# Recognition of a DUF7878 protein by an antibody Fv

The target is a DUF7878 domain-containing protein from a Chloroflexota bacterium. Its site consists mostly of loops, with contributions from helix and strand, and mixes acidic side chains with arginines and some hydrophobic surface.

Target sequence: MISIDFRDARIDGRRPTERHEVLLRIVARLVVTDDGTELFAESEFPIVELAQHLWRWLRVGAVNNSGFTYKSMESEQEDLLWFARESDGWSIGSADRKIAAGVRLEEIRTASERFVDRVSVEIPGSLGVPVRDVIVGS

Starting Fv: VH: QVQLVQSGAEVKKPGASVKVSCKASGYTSSSYGIHWVRQAPGQGLEWIGKIFPGSGKTHFNQKFEDRATLTVDRSTSTVYMELSSLRSEDTAVYYCAKQRRFYLDYWGQGTTVTVSS VL: DIQMTQSPSSLSASVGDRVTITCRTSGNVLFFLAWYQQKPGKAPKLLIYNADALEDAVPSRFSGSGSGTDYTLTISSLQPEDFATYYCQHYYKGRITFGGGTKVEIK

In silico complex, binder last:
Amino acid sequence: MISIDFRDARIDGRRPTERHEVLLRIVARLVVTDDGTELFAESEFPIVELAQHLWRWLRVGAVNNSGFTYKSMESEQEDLLWFARESDGWSIGSADRKIAAGVRLEEIRTASERFVDRVSVEIPGSLGVPVRDVIVGS
Amino acid sequence: QVQLVQSGAEVKKPGASVKVSCKASGYTSSSYGIHWVRQAPGQGLEWIGKIFPGSGKTHFNQKFEDRATLTVDRSTSTVYMELSSLRSEDTAVYYCAKQRRFYLDYWGQGTTVTVSS
Amino acid sequence: DIQMTQSPSSLSASVGDRVTITCRTSGNVLFFLAWYQQKPGKAPKLLIYNADALEDAVPSRFSGSGSGTDYTLTISSLQPEDFATYYCQHYYKGRITFGGGTKVEIK
């Protein structure tokens, strides 16, 4: 079972007061696992921005069987995390690295929903920063 | 431990090209770019461009876009910067540097390129 | 493109002085701004990132502040090892621009 998680969330610099700061100053170690086996990890990942992008994809892209590509405002690297439809299921990757293949869309959708929910609950609880309006508000 | 090791000093004539290498070790992420920055004698830092080693995608300072080429050899974790149609004002120390988010946390030792007739 | 004006271009100071260096941008760079220290014959070293966050192992006498278009590096009590050239740097949509540099010399 695929999981998209994070560890060691922190504020990078001063406490955020602006929308773009909430999106980009809150970082963590992003981790993708399959049944507890770590397939991918990346440090200093902007998890609130990722949650916003996943939320938008869950509303429309996932429903329409469209792929997902996360492009961070900070790096402009096009494919920090991506989901692609292939002939034998779905793949998960980062840049030119395929980190999982043959995955069901429902697994990816469920992992993405849990990630967004976890960010929305744990970041205000542990860091004292409200994030819900940033993630779900446009 | 992250380390960027550059090729040695070069002496070139005007009109020639130079190719400088930057071998990366101590990190495995393809998420961040490798940048090239130069510094002419007694002058400040000037950004040339960057390459994402994973995708090969490049971005350039407009000043260098028509003369600079950035490439990667993924098998050796080595990035190359080639500057063509050299002029005396291209005499500088050339640095490669690793991007972390939107800043440069590790720098190579620098490669001196001297362009003289 | 965003222009960077760094001032002063040079300054003389004594050990123990408070030193302030400024970086002004032609447009809002949010907090995508960093400060570097460079000693002669060496590569630059990152001091401050995200405008106000200290890089690991950087002494607490260094601090960064600012937002929008105006940014400041402060050395609260100058030490002998702080005589160097300092550069600000912004990052915008994959592009980097450096300030002109500030040389801090011993008085």
């Amino acid at each position: 079972m695929i999981s998209i998680d994070f560890r060691d969330a922190r504020i990078d610099g001063r406490r955020p007061t602006e929308r773009h700061e909430v999106l980009l100053r809150i970082v963590a170690r992003l981790v993708v696992t399959d049944d507890g086996t770590e397939l991918f990890a990346e440090s200093e990942f902007p998890i609130v921005e990722l949650a916003q992008h996943l939320w938008r994809w869950l509303r429309v892209g996932a429903v329409n069987n469209s792929g997902f590509t996360y492009k961070s405002m900070e790096s402009e690297q096009e494919d920090l995390l991506w989901f692609a439809r292939e002939s034998d299921g779905w793949s998960i990757g980062s840049a030119d690295r395929k980190i999982a293949a043959g995955v069901r869309l429902e697994e990816i959708r469920t992992a993405s929903e849990r990630f967004v929910d976890r960010v929305s609950v744990e970041i205000p609880g542990s860091l004292g920063v409200p994030v819900r309006d940033v993630i779900v508000g446009s | 431990q992250v380390q960027l090791v550059q090729s040695g000093a070069e002496v070139k004539k005007p009109g020639a090209s130079v190719k400088v290498s930057c071998k990366a070790s101590g990190y495995t992420s393809s998420s961040y770019g490798i940048h090239w920055v130069r510094q002419a004698p007694g002058q400040g830092l000037e950004w040339i461009g960057k390459i994402f080693p994973g995708s090969g995608k490049t971005h350039f300072n407009q000043k260098f876009e028509d003369r600079a080429t950035l490439t990667v050899d993924r098998s050796t974790s080595t990035v190359y910067m080639e500057l063509s149609s050299l002029r005396s004002e291209d005499t500088a120390v050339y640095y490669c540097a690793k991007q972390r988010r939107f800043y440069l946390d590790y720098w190579g030792q620098g490669t001196t390129v001297t362009v003289s007739s | 493109d965003i222009q960077m004006t760094q001032s002063p271009s040079s300054l003389s100071a004594s050990v123990g002085d408070r030193v302030t260096i400024t970086c002004r941008t032609s447009g809002n760079v949010l907090f995508f701004l960093a400060w570097y220290q460079q000693k002669p014959g060496k590569a630059p070293k990152l001091l401050i990132y995200n405008a106000d966050a200290l890089e690991d192992a950087v002494p607490s006498r260094f601090s960064g502040s600012g937002s929008g278009t105006d940014y400041t590096l402060t050395i609260s009590s100058l030490q002998p090892e702080d005589f160097a050239t300092y550069y600000c740097q912004h990052y915008y949509k994959g592009r980097i621009t450096f300030g002109g540099g500030t040389k801090v010399e011993i008085k």

All structures and binding outcomes here are computed predictions, with no affinity measurement behind them. Numbering is sequential along each chain and follows no antibody scheme. Binder residues are marked VH or VL, and unmarked residues belong to the target. Each mutant is made from, and compared with, the best design so far, called the template.

## VL p.Phe31Met

VL p.Phe31Met is predicted to be strongly deleterious. In the template, this CDR-L1 phenylalanine lies against target His20, Glu21, Leu24 and Arg25, a largely helical patch. With methionine, the Fv cannot be placed reliably on the target. Methionine is also hydrophobic, so the patch probably needs the breadth and rigidity of a ring, which can cover several side chains at once.

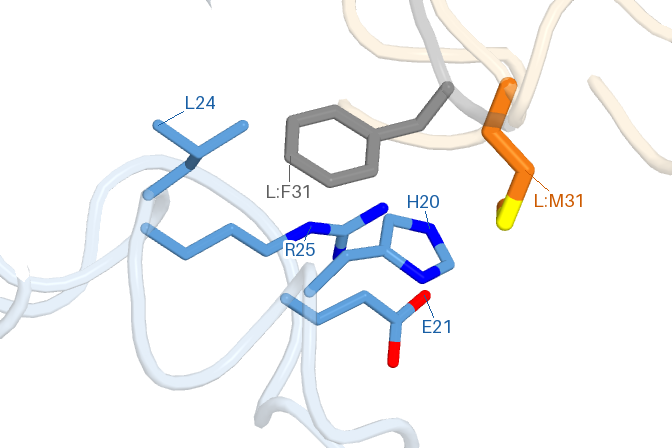
VL p.Phe31Met, with the old side chain in gray, the new one in orange, and target His20, Glu21, Leu24 and Arg25 in blue. Here and below, any dashes link polar atoms that lie close in one sampled model; a bond that most other predictions lack is treated as absent in the text.

## VH p.Arg101Asp

VH p.Arg101Asp, in CDR-H3, is expected to reduce affinity sharply. The arginine donates a hydrogen bond to the backbone of target Leu24, whereas the mutant has no dependable binding geometry. Aspartate is much shorter and cannot act as the donor. It also brings negative charge toward target Glu44 and Glu74, which may compound the loss.

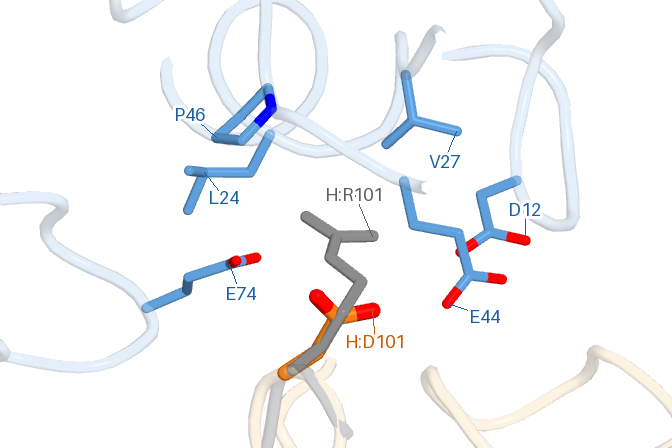
VH p.Arg101Asp, overlaid on the template's pose, with target Asp12, Leu24, Glu44 and Glu74.

## VH p.Ser31Thr and VL p.Asp52Pro

Together, VH p.Ser31Thr and VL p.Asp52Pro are predicted to diminish binding greatly. The CDR-H1 serine only grazes target Glu42, Gln77, Leu80 and Ser94. The CDR-L2 aspartate is far more engaged, forming salt bridges with Arg14 and Arg25 and a hydrogen bond to the Arg14 backbone. The mutant yields no convincing complex. Proline can supply none of those polar interactions, making it the likelier cause, but the two replacements are not separated.

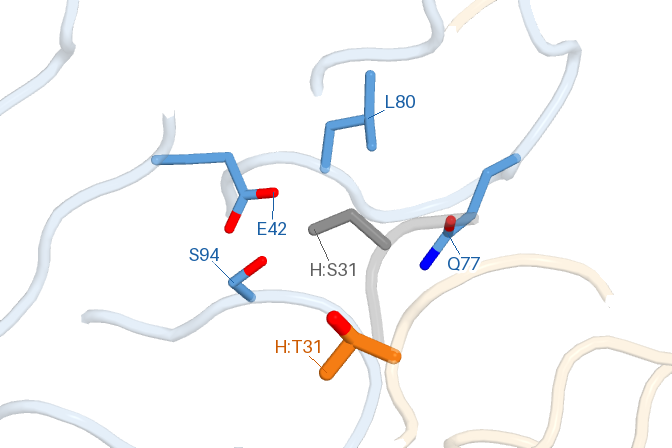
VH p.Ser31Thr, overlaid on the template's pose, with target Glu42, Gln77, Leu80 and Ser94.

## VH p.Arg100Ser

A large reduction in affinity is expected from VH p.Arg100Ser. This CDR-H3 arginine rests against target Glu44 and forms a salt bridge with it. Serine has neither the reach nor the charge to do so, which plausibly explains why the mutant's placement becomes uncertain.

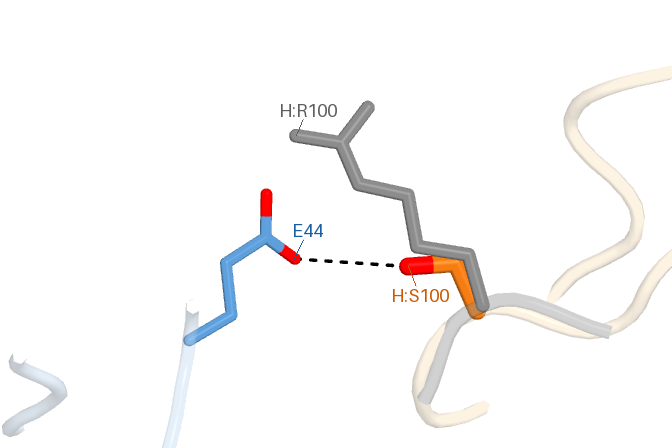
VH p.Arg100Ser beside target Glu44.

## VH p.Phe52Asp

The CDR-H2 replacement VH p.Phe52Asp is predicted to be deleterious. The phenylalanine leans on target Gln77, and no trustworthy contacts can be assigned to the aspartate. Because Gln77 lies between Glu76 and Glu78, a new carboxylate would face an already acidic loop. Repulsion is a reasonable explanation, although this mutant alone cannot distinguish it from loss of the ring.

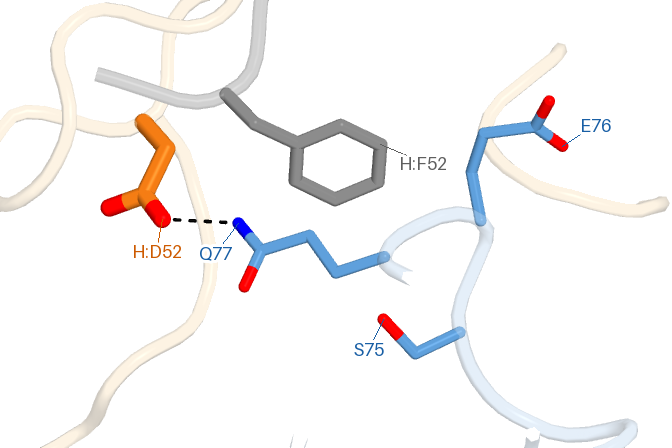
VH p.Phe52Asp with target Ser75, Glu76 and Gln77.

## VH p.Ser30Asp and VL p.Leu30His

The mutant carrying VH p.Ser30Asp and VL p.Leu30His is expected to have much lower affinity. In the template, the CDR-H1 serine brushes target Ala95 and Asp96, while the CDR-L1 leucine sits against His20. The mutant has no well-defined bound arrangement. Placing an acid near Asp96 could be costly, as could exchanging the leucine's nonpolar surface for a polar ring, and either or both may be responsible.

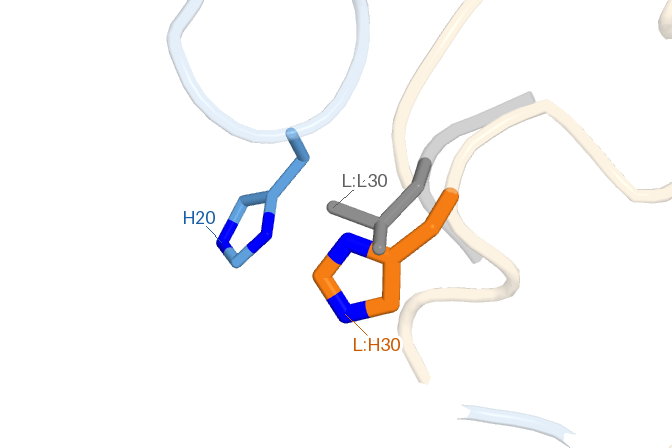
VL p.Leu30His beside target His20.

## VH p.Gln99Asn

VH p.Gln99Asn is predicted to diminish binding. The glutamine makes no persistent contact with the target, yet shortening it by one methylene leaves the complex poorly defined. The contacts do not explain this, though an effect on the shape of CDR-H3 is possible. The starting design is still the template.

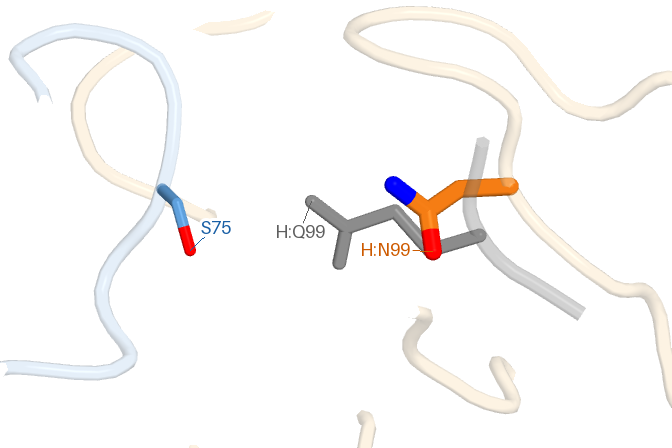
VH p.Gln99Asn with target Ser75.

## VH p.Ser31Leu

VH p.Ser31Leu is predicted to be beneficial. Where serine merely skims the target, leucine packs against Glu42 and Leu80. Its larger nonpolar side chain probably fills space between the target leucine and the aliphatic part of the glutamate.

Contacts also appear elsewhere. VH Tyr32 hydrogen-bonds to target Glu74, VL Tyr91 bonds to the backbone of the same residue, and VH His59 meets Gln77. These gains suggest that the Fv as a whole seats more closely. This mutant becomes the template.

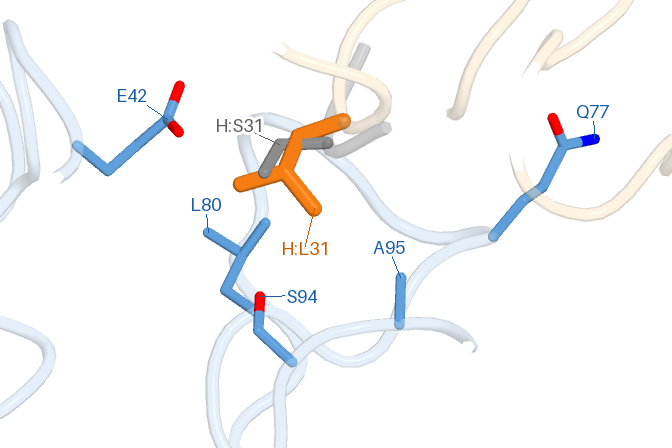
VH p.Ser31Leu among target Glu42, Gln77, Leu80, Ser94 and Ala95.

## VH p.Phe52Tyr

The predicted effect of VH p.Phe52Tyr is neutral. Both rings lie against target Gln77 and Glu78, and the added hydroxyl gains no hydrogen bond to the target. The two side chains appear interchangeable in this setting, and the template keeps phenylalanine.

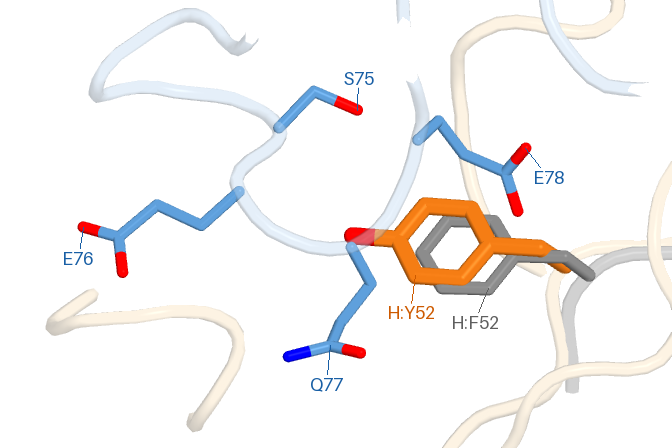
VH p.Phe52Tyr with target Ser75, Glu76, Gln77 and Glu78.

## VH p.Phe102Met

In CDR-H3, VH p.Phe102Met is expected to enhance affinity. Methionine packs against target Glu74 just as phenylalanine does, so the direct contact does not account for the gain. Elsewhere, a close approach between the like charges of VH Arg100 and target Arg10 disappears, as does a hydrogen bond from VL Asn50 to Asp12. The more flexible side chain may let the loop settle with less repulsion. The replacement joins VH p.Ser31Leu in the template.

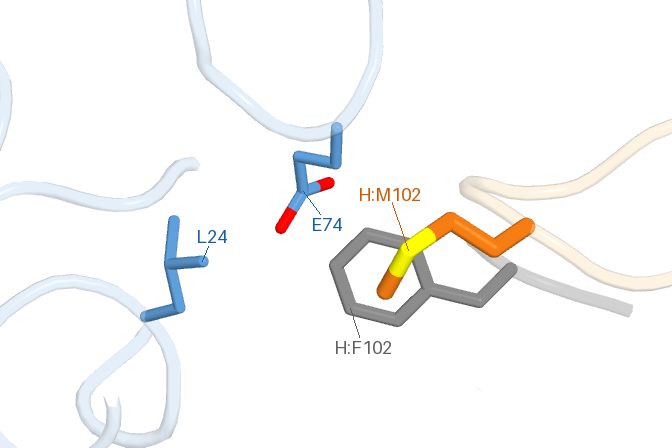
VH p.Phe102Met with target Leu24 and Glu74.

## VL p.Tyr49Asp

The framework replacement VL p.Tyr49Asp is predicted to diminish binding severely. Tyrosine both packs against target Asp12 and hydrogen-bonds to it, while aspartate gives up these interactions and sets one negative charge beside another. VL Asn50 regains its bond to Asp12, but this apparently cannot offset the repulsion and lost packing. The tyrosine is retained.

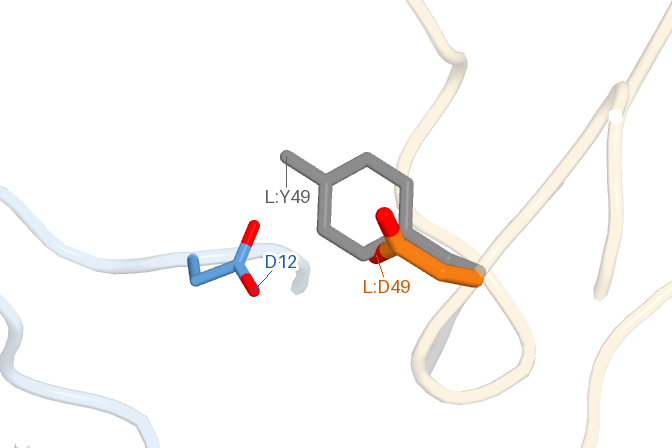
VL p.Tyr49Asp beside target Asp12.

## VH p.Ser55Asn and VH p.Arg101Ser

Combining VH p.Ser55Asn with VH p.Arg101Ser is predicted to be highly deleterious. In the current template, the CDR-H2 serine hydrogen-bonds to target Glu78 and, through its own backbone, to Asp96. The arginine forms salt bridges with Asp12 and Glu74, lies against Glu44 and Glu74, and bonds to the Leu24 backbone.

No reliable complex emerges for the mutant. Loss of the arginine's network would agree with the result for VH p.Arg101Asp, but the bulkier asparagine in CDR-H2 may also contribute.

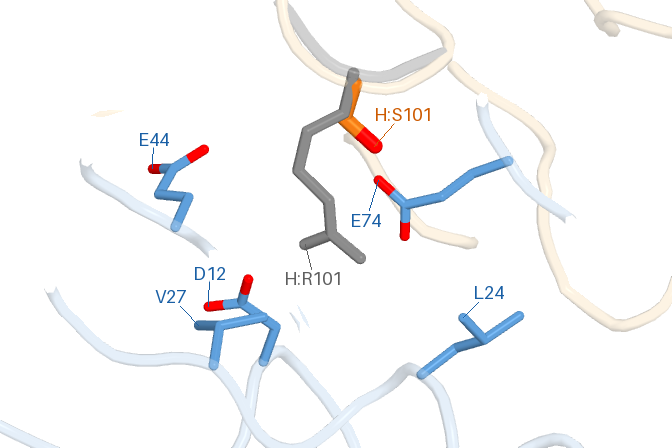
VH p.Arg101Ser, overlaid on the template's pose, with target Asp12, Leu24, Glu44 and Glu74.

## VH p.Tyr32Ser and VH p.Tyr103Glu

Affinity is expected to fall steeply with VH p.Tyr32Ser and VH p.Tyr103Glu. Both tyrosines make only glancing contact, the first, in CDR-H1, with target Glu74, Ser75 and Leu80, and the second, in CDR-H3, with Glu44. How the mutant would dock is unclear. The new glutamate may repel Glu44, and removing either ring may deprive the loops of support. Neither replacement is kept.

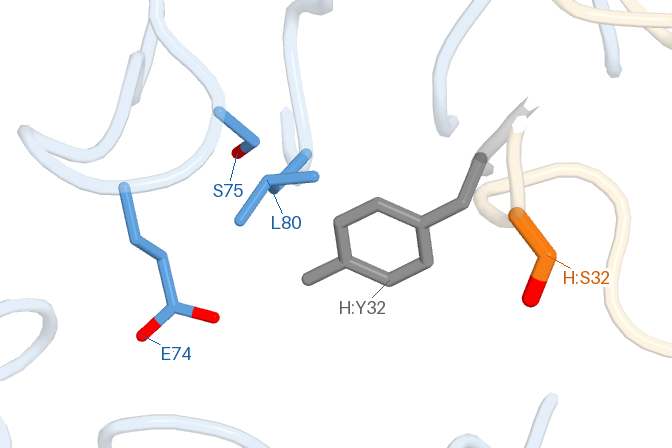
VH p.Tyr32Ser with target Glu74, Ser75 and Leu80.

## VL p.Tyr91Arg

VL p.Tyr91Arg, in CDR-L3, is predicted to be neutral. Arginine preserves the tyrosine's hydrogen bond to the backbone of target Glu74 and adds packing and a salt bridge with Glu76. The backbone of VL Gly66 gains a bond to Arg14, while VH Arg101 gains a salt bridge with Glu44 but loses its bond to the Leu24 backbone. That loss, along with the cost of stripping water from charged groups, may cancel the gains. The template is unchanged.

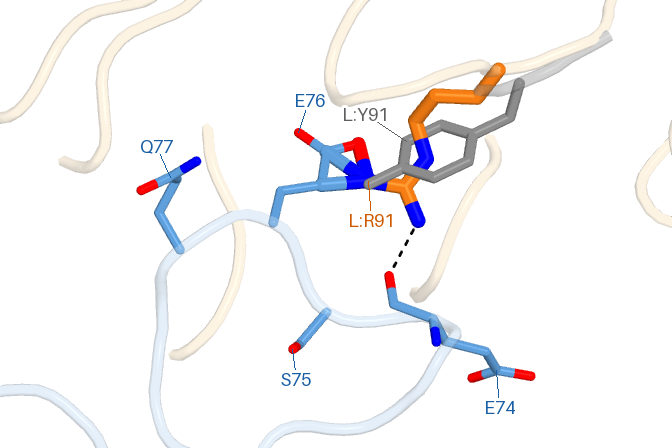
VL p.Tyr91Arg with target Glu74, Ser75, Glu76 and Gln77.

## VH p.Phe52Tyr and VH p.Tyr103Arg

Paired, VH p.Phe52Tyr and VH p.Tyr103Arg are predicted to boost binding greatly. Whereas VH Phe52 lies against target Gln77 and Glu78, the new tyrosine contacts Glu76 and Gln77 and hydrogen-bonds to Glu76. At VH position 103, a faint contact with Glu44 becomes a salt bridge.

The surrounding network shifts too. VH Arg100 gains a hydrogen bond to Ser43, VH Arg101 trades its salt bridge with Asp12 for one with Glu44, and VL Phe32 comes to rest against Glu74.

Since VH p.Phe52Tyr alone is predicted to be neutral in an earlier template, charge complementarity from the new arginine is an attractive explanation. However, the arginine is never tested alone and the tyrosine now makes different contacts, so the credit belongs to the pair. Both enter the template.

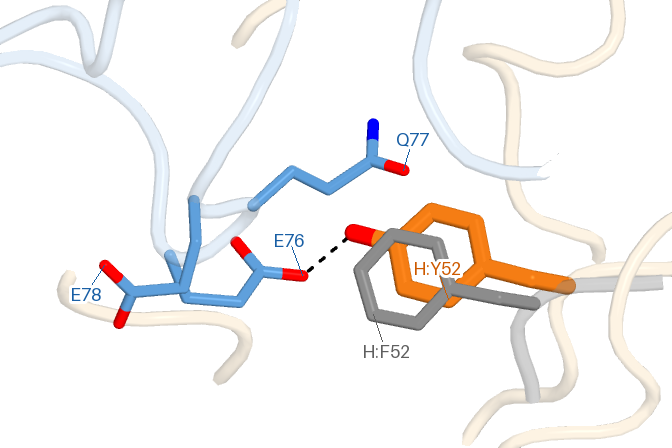
VH p.Phe52Tyr with target Glu76, Gln77 and Glu78.

## VH p.Tyr52Asn

VH p.Tyr52Asn is expected to leave affinity about the same. The tyrosine's contacts with target Glu76 and Gln77 give way to packing and a hydrogen bond with Glu78. VH Ser55 and VH Lys57 also engage Glu78, and the lysine bonds to the Gln77 backbone. Meanwhile, Glu76 loses its salt bridge with VH Lys50 and its hydrogen bonds with VL Tyr91 and VL Gly94.

One polar network seems to substitute for another. A ring is thus dispensable in this setting, which points to charge as the problem with aspartate at this position. Tyrosine stays in the template.

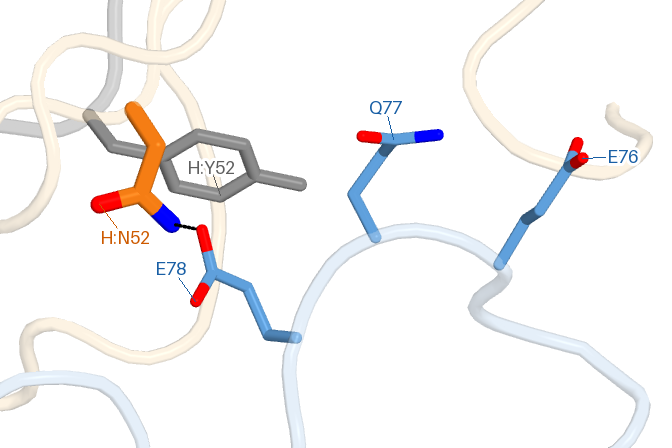
VH p.Tyr52Asn with target Glu76, Gln77 and Glu78.

## VH p.Tyr27Ile

A neutral effect is predicted for VH p.Tyr27Ile. Neither side chain at this CDR-H1 position maintains contact with the target, consistent with the lack of change. The replacement is not carried forward.

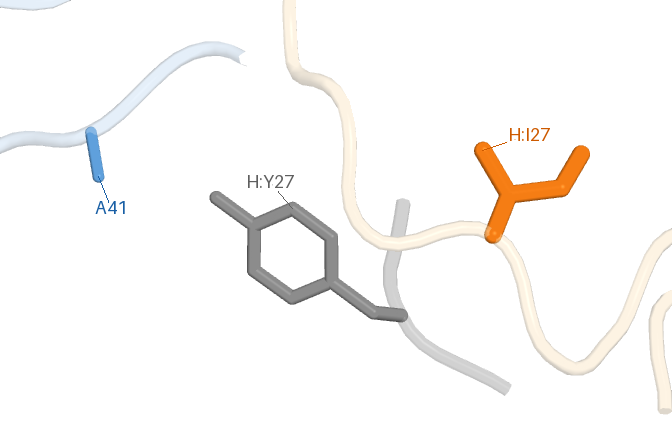
VH p.Tyr27Ile with target Ala41.

## The resulting Fv

The best design overall carries VH p.Ser31Leu, p.Phe52Tyr, p.Phe102Met and p.Tyr103Arg, with VL unchanged. It is predicted to bind far better than the starting Fv, and its interface is modelled with confidence.

Final Fv: VH: QVQLVQSGAEVKKPGASVKVSCKASGYTSSLYGIHWVRQAPGQGLEWIGKIYPGSGKTHFNQKFEDRATLTVDRSTSTVYMELSSLRSEDTAVYYCAKQRRMRLDYWGQGTTVTVSS VL: DIQMTQSPSSLSASVGDRVTITCRTSGNVLFFLAWYQQKPGKAPKLLIYNADALEDAVPSRFSGSGSGTDYTLTISSLQPEDFATYYCQHYYKGRITFGGGTKVEIK

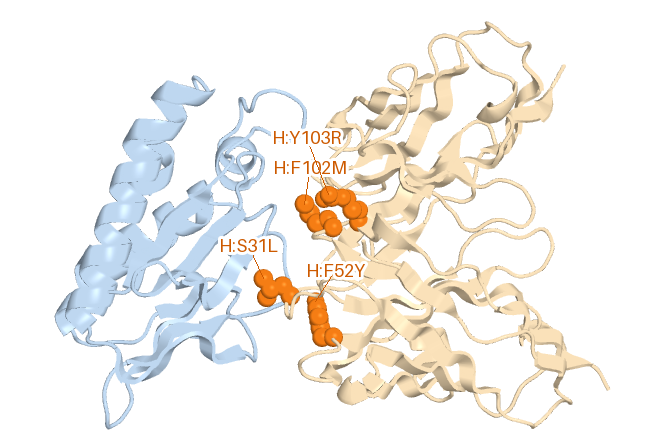
The whole final complex, with the target in pale blue, the binder in pale orange, and side chains that differ from the start as orange spheres.

## What the target asks of a binder

The predictions favor a positively charged CDR-H3 facing the acidic part of the site. Arginines at VH 100, 101 and 103 converge on target Glu44, and VH Arg101 also reaches Glu74 and the Leu24 backbone. For packing, methionine is preferred to phenylalanine at VH 102, and leucine to serine at VH 31, against Glu42 and Leu80. VH 52 suits an uncharged side chain, aromatic or amide, that can engage the loop from Glu76 to Glu78.

On the VL side, the predictions favor keeping the starting chemistry: an aromatic ring at VL 31 over the helical patch and a tyrosine at VL 49 for Asp12. Leucine at VL 30, against His20, and aspartate at VL 52, paired with Arg14 and Arg25, also appear worth keeping, though that evidence comes from double mutants.

The changes to avoid are shortening the CDR-H3 arginines or the neighboring VH Gln99, removing the ring at VL 31, and introducing acids opposite target carboxylates, most clearly at VH 52, VH 101 and VL 49. An added salt bridge does not by itself ensure stronger predicted binding, so each replacement is best judged by what the whole interface gains and loses.